Researcher: An arginine on a strand of the target, a bacterial peptidase S24/S26A/S26B/S26C domain-containing protein, stands out from the hydrophobic side chains around it. How does this antibody Fv meet that site?

Target: MNKFERLKSELAQNGTGKMKAFGSSMLPILKSGSTLTFVRAEGYQIGDIVFCKVKGRYIDAHKVIKMDAHKGYLIANNHGHENGWTRIVYGKVVLGEYQHQVIYRSEVTGAK

Starting Fv: VH: QVQLVQSGAEVKKPGASVKVSCKASGYTFTSYFIHWVRQAPGQGLEWMGYIYPIIGKTKYHQNFKDRVTMTRDTSISTAYMELSRLRSDDTAVYYCARDNPREGGVGGLDYWGQGTTVTVSS VL: DIVMSQSPSSLSASVGDRVTITCKSSQSLYFSFNKRNYLAWYQQKPGKSPKLLIYWASNRESGVPDRFSGSGSGTDFTLTISSLQPEDFATYYCQQDYSGWTFGQGTKLEIK

Modeller: The structures and outcomes here are a model's predictions, plausible but never verified by measurement. Numbering runs sequentially along each chain. That arginine, target Arg105, forms a salt bridge with heavy-chain Asp99 and lies against heavy-chain Phe33, Tyr52 and Pro101. CDR-H2 covers target Val94 and Leu95, while CDR-L1 meets target Gln101 and Ile103.

Researcher: Light-chain Tyr98, in CDR-L3, hydrogen-bonds through its backbone to target Gln101. What does tyrosine 98 to arginine do?

Modeller: The mutant ranks far higher and becomes the parent sequence. The backbone bond stays, and target Gln101 gains packing from light-chain Tyr38 and a bond to the light-chain Asp97 backbone. The benefit may come from the loops settling around that glutamine.

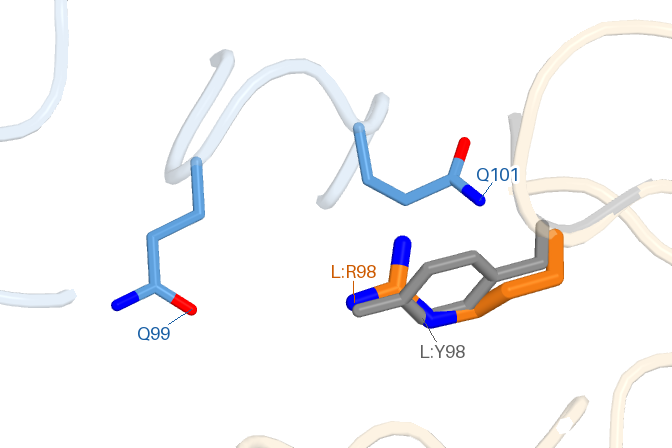
Light-chain tyrosine 98 to arginine near target Gln99 and Gln101, with the old side chain gray, the new one orange and target residues blue. These views use one predicted model apiece and draw its polar contacts as dashes; the discussion ignores those that don't recur across predictions.

Researcher: In CDR-H3, Asp99 pairs with target Arg105 and Val106 touches target Val102. What about heavy-chain aspartate 99 to tyrosine with valine 106 to aspartate?

Modeller: Together they are expected to hurt badly. Asp106 takes over the salt bridge, and Tyr99 only grazes the arginine. The valine's packing disappears, as do backbone bonds from heavy-chain Gly104 to target Tyr104 and Arg105. Relocating the charge apparently cannot make up for that.

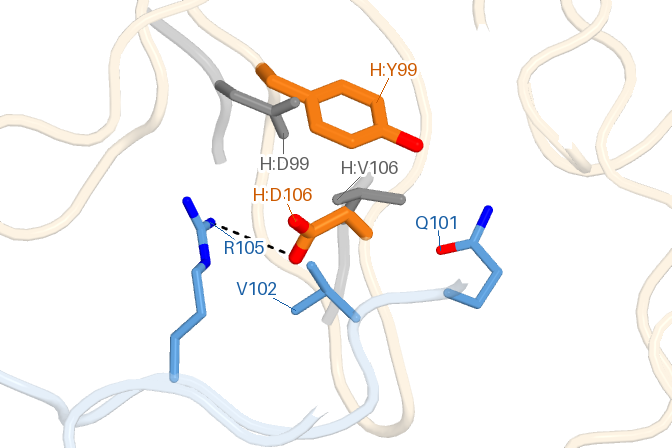
Heavy-chain aspartate 99 to tyrosine and valine 106 to aspartate, with target Gln101, Val102 and Arg105.

Researcher: And light-chain aspartate 97 to leucine, where the backbone bonds to target Gln101?

Modeller: It ranks about level, so the parent sequence stays. Leucine makes the same backbone bond, which probably explains the tolerance.

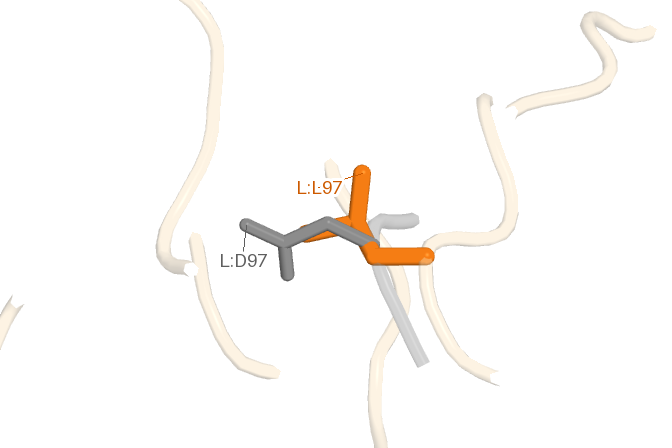
Light-chain aspartate 97 to leucine, with no target residue near enough to draw.

Researcher: Light-chain Phe31, in CDR-L1, rests against target Tyr98, Gln101 and Ile103. How does phenylalanine 31 to tyrosine fare?

Modeller: It ranks lower. The ring keeps target Gln101 and Ile103 but loses Tyr98, and new packing elsewhere does not compensate. The added hydroxyl may shift the ring out of a snug fit.

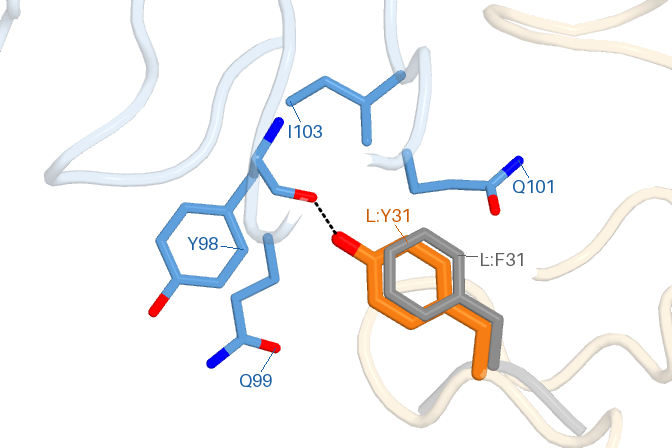
Light-chain phenylalanine 31 to tyrosine, with target Tyr98, Gln99, Gln101 and Ile103.

Researcher: At that same patch, take light-chain phenylalanine 31 to histidine, plus arginine 98 to threonine, where the backbone holds target Gln101.

Modeller: That mutant ranks far lower. His31 hydrogen-bonds to target Gln101 but gives up the packing, Thr98 has no lasting contact, and light-chain Tyr38 and Asp97 release the glutamine. Both losing a hydrophobic ring and loosening CDR-L3 could contribute.

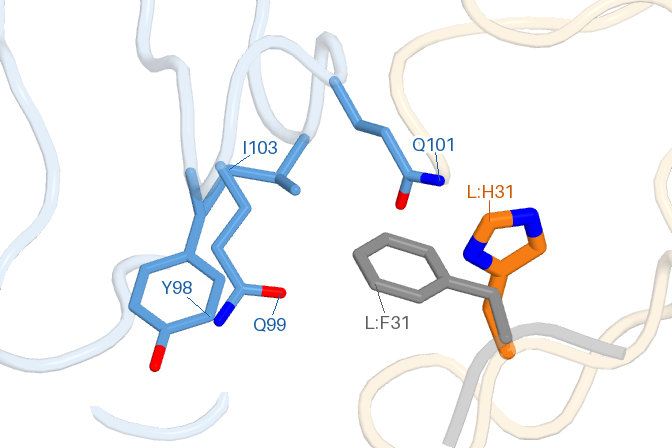
Light-chain phenylalanine 31 to histidine, with target Tyr98, Gln99, Gln101 and Ile103.

Researcher: Heavy-chain Tyr52, in CDR-H2, hydrogen-bonds to the target Val94 backbone and lies against Val94, Leu95 and Arg105. What follows from tyrosine 52 to lysine?

Modeller: It is expected to hurt greatly. No reliable placement of the antibody emerges, so new contacts are unknown. Plausibly, a flexible positive side chain beside target Arg105 is a poor substitute for the ring.

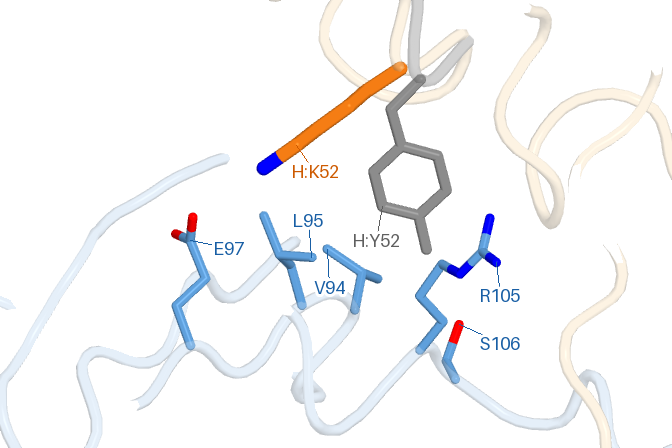
Heavy-chain tyrosine 52 to lysine, overlaid on the parent sequence's pose, with target Val94, Leu95, Glu97, Arg105 and Ser106.

Researcher: What of heavy-chain serine 31 to glutamine with light-chain phenylalanine 33 to tyrosine? In the parent sequence, that CDR-H1 serine has no stable contact, while the CDR-L1 phenylalanine touches target Leu30, Lys31 and Ile103.

Modeller: The pair ranks lower. Gln31 reaches target Val108, and Tyr33 trades target Leu30 for hydrogen bonds to the Pro28 and Ile29 backbone. Heavy-chain Tyr52 also loses its packing against target Val94. The new bonds may not repay those losses, though neither mutation can be singled out.

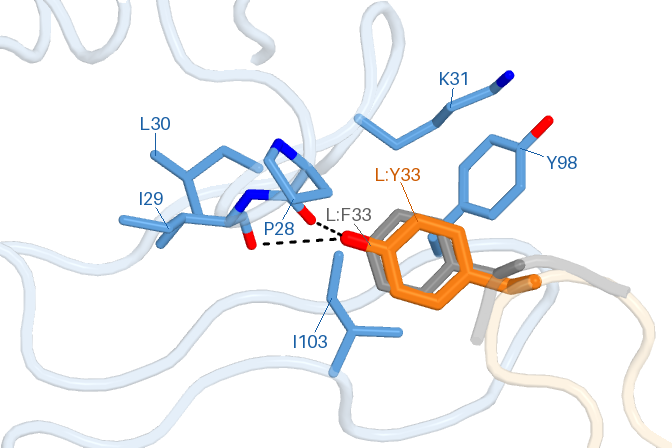
Light-chain phenylalanine 33 to tyrosine, with target Pro28, Ile29, Leu30, Lys31, Tyr98 and Ile103.

Researcher: Consider heavy-chain tyrosine 52 to asparagine with valine 106 to arginine. The tyrosine covers target Val94, Leu95 and Arg105, and the valine covers target Val102.

Modeller: This ranks far lower, and the model cannot settle on a pose. Asparagine is probably too short to replace the ring, and arginine brings like charge near target Arg105, but their effects are not separable.

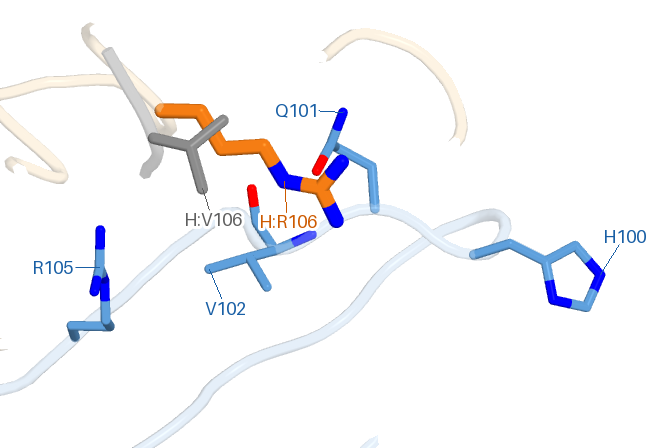
Heavy-chain valine 106 to arginine, overlaid on the parent sequence's pose, with target His100, Gln101, Val102 and Arg105.

Researcher: Heavy-chain Gly105, in CDR-H3, bonds through its backbone to target Arg105. How about glycine 105 to valine?

Modeller: Valine is expected to hurt. It keeps the bond and adds packing against target Ile103, so the contacts don't explain the result. Its branched side chain might strain the loop.

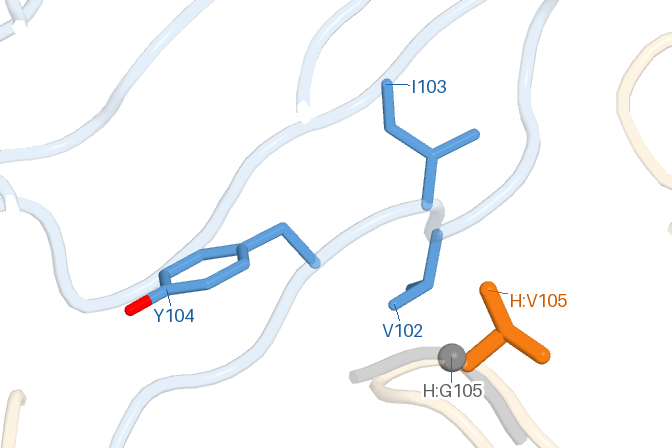
Heavy-chain glycine 105 to valine, with target Val102, Ile103 and Tyr104.

Researcher: And heavy-chain tyrosine 52 to isoleucine, replacing the ring over target Val94, Leu95 and Arg105?

Modeller: The mutant ranks much lower. Isoleucine merely brushes target Leu95, and the hydrogen bond to Val94 is gone. Hydrophobicity alone seems insufficient without tyrosine's reach and hydroxyl.

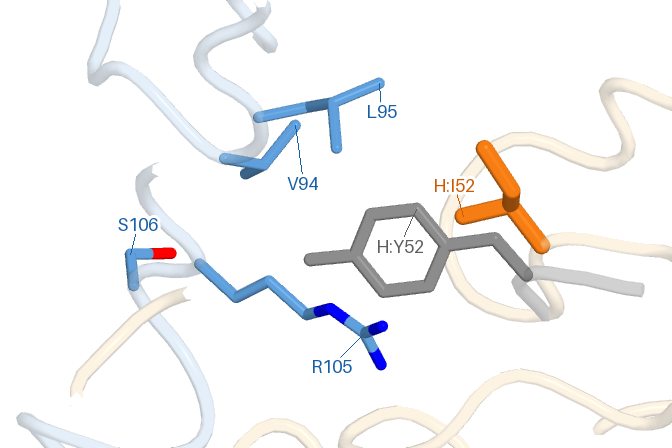
Heavy-chain tyrosine 52 to isoleucine, with target Val94, Leu95, Arg105 and Ser106.

Researcher: Heavy-chain Arg102, in CDR-H3, makes no consistent contact with the target. What does arginine 102 to lysine do?

Modeller: It is expected to help, and it joins the parent sequence. Lysine keeps the positive charge and makes no consistent contact either, so the interface offers no explanation.

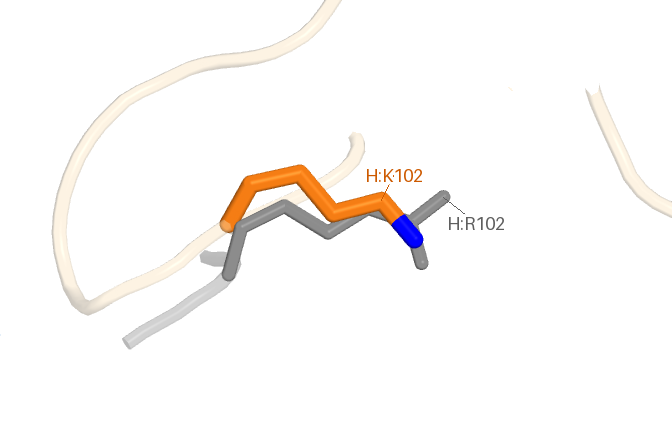
Heavy-chain arginine 102 to lysine, with no target residue near enough to draw.

Researcher: Take heavy-chain glycine 105 to serine with light-chain aspartate 97 to leucine. The old backbones bond to target Arg105 and Gln101, respectively.

Modeller: This mutant ranks higher, and both mutations carry forward. Those bonds persist, and serine adds a hydrogen bond to the target Val102 backbone. Leucine alone makes little difference in an earlier parent sequence, which points toward the small, polar serine, although a joint effect remains possible.

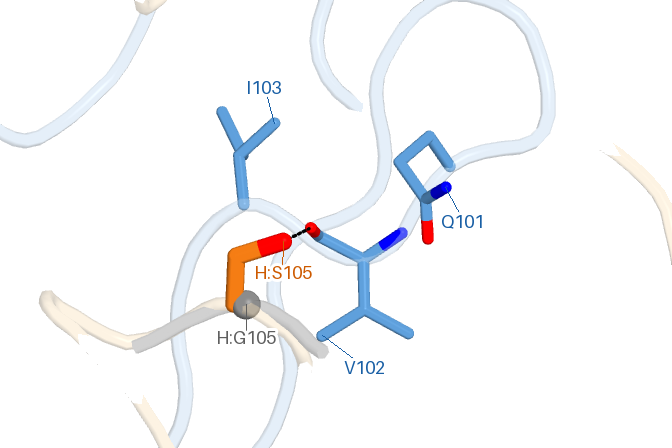
Heavy-chain glycine 105 to serine, with target Gln101, Val102 and Ile103.

Researcher: In this parent sequence, heavy-chain Tyr52 still touches target Val94, Leu95 and Arg105. How does tyrosine 52 to isoleucine fare here?

Modeller: It ranks lower. Again isoleucine only skims target Leu95, which suggests the same lack of reach. Heavy-chain Lys57 also leaves that leucine and sits near target Lys18, where the charges may repel.

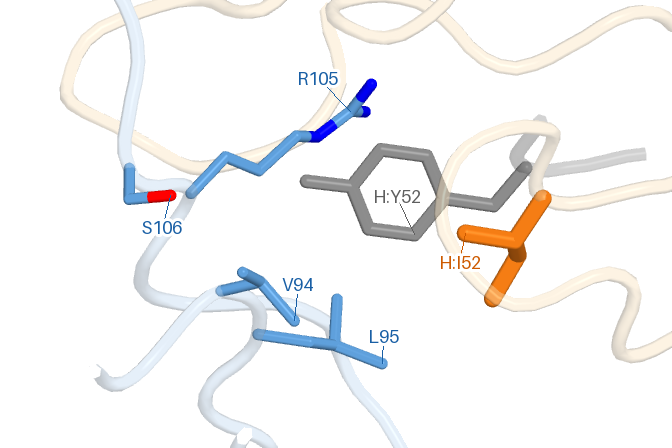
Heavy-chain tyrosine 52 to isoleucine, with target Val94, Leu95, Arg105 and Ser106.

Researcher: What about heavy-chain serine 105 to lysine with valine 106 to asparagine? The serine bonds to target Val102 and Arg105, and the valine rests on that same Val102.

Modeller: The combination is expected to hurt. Lys105 bonds to the backbone of target Pro28, Ile29 and Ile103, and Asn106 bonds to target Arg105. However, both leave target Val102, heavy-chain Gly104 loses its bond to target Tyr104, and light-chain packing around target Gln101 thins. The new polar contacts seem to cost the existing fit.

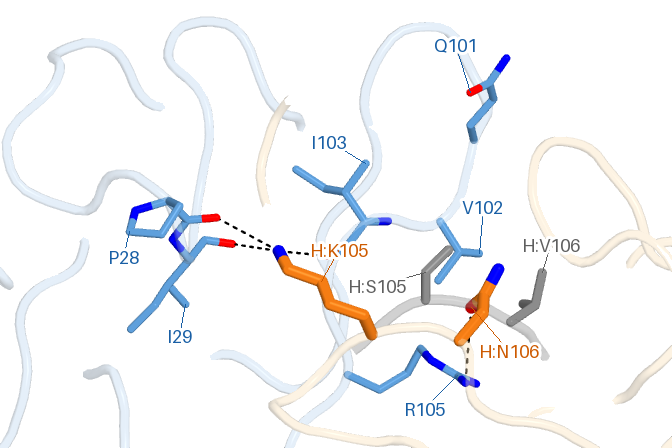
Heavy-chain serine 105 to lysine and valine 106 to asparagine, with target Pro28, Ile29, Gln101, Val102, Ile103 and Arg105.

Researcher: And light-chain phenylalanine 31 to threonine, where the ring meets target Tyr98, Gln101 and Ile103?

Modeller: That ranks far lower. Threonine hardly reaches target Gln101, which also loses its bonds to the light-chain Leu97 and Arg98 backbone. Heavy-chain Gly104 lets go of target Tyr104 too, suggesting that the ring steadies neighbouring loops.

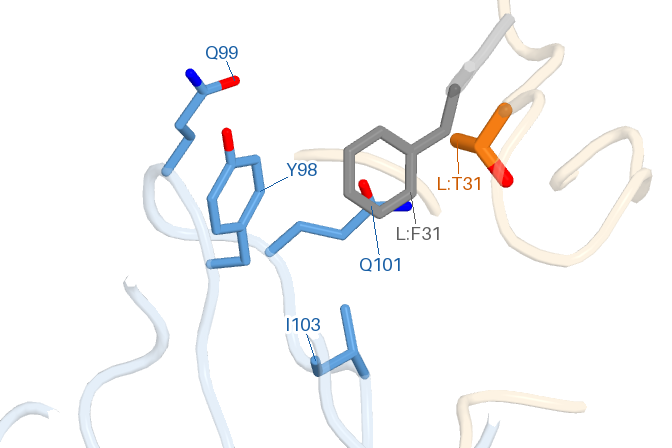
Light-chain phenylalanine 31 to threonine, with target Tyr98, Gln99, Gln101 and Ile103.

Researcher: Which design ranks highest overall?

Modeller: The one combining light-chain tyrosine 98 to arginine and aspartate 97 to leucine with heavy-chain arginine 102 to lysine and glycine 105 to serine. It ranks far higher than the start, and its interface is predicted with confidence.

Final Fv: VH: QVQLVQSGAEVKKPGASVKVSCKASGYTFTSYFIHWVRQAPGQGLEWMGYIYPIIGKTKYHQNFKDRVTMTRDTSISTAYMELSRLRSDDTAVYYCARDNPKEGSVGGLDYWGQGTTVTVSS VL: DIVMSQSPSSLSASVGDRVTITCKSSQSLYFSFNKRNYLAWYQQKPGKSPKLLIYWASNRESGVPDRFSGSGSGTDFTLTISSLQPEDFATYYCQQLRSGWTFGQGTKLEIK

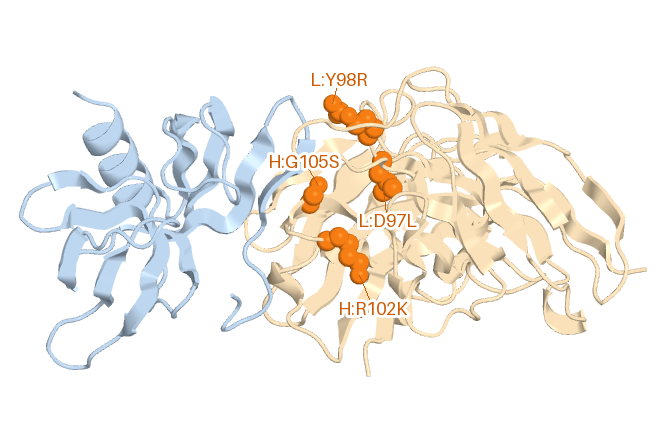
The whole final complex, with the target pale blue, the antibody pale orange and side chains that differ from the start as orange spheres.

Researcher: What does this target want from a binder?

Modeller: The predictions favor aromatic anchors: tyrosine at heavy-chain 52, spanning target Val94, Leu95 and Arg105, and phenylalanine at light-chain 31, against target Tyr98, Gln101 and Ile103. In CDR-H3, they favor heavy-chain Gly104 pairing with the target backbone and a small hydrogen-bonding residue such as serine at 105. Lysine is preferred to arginine at heavy-chain 102, for unclear reasons.

Around target Gln101, they favor backbone bonds from CDR-L3, with arginine at light-chain 98 and either aspartate or leucine at 97. Heavy-chain Asp99 for the salt bridge, and hydrophobic heavy-chain Val106 and light-chain Phe33 for packing, also look worth keeping, though that evidence comes from paired mutations.

Replacing either anchor, even conservatively at light-chain 31, is expected to hurt. So is putting valine at heavy-chain 105, or gaining polar contacts at the expense of established packing and backbone bonds.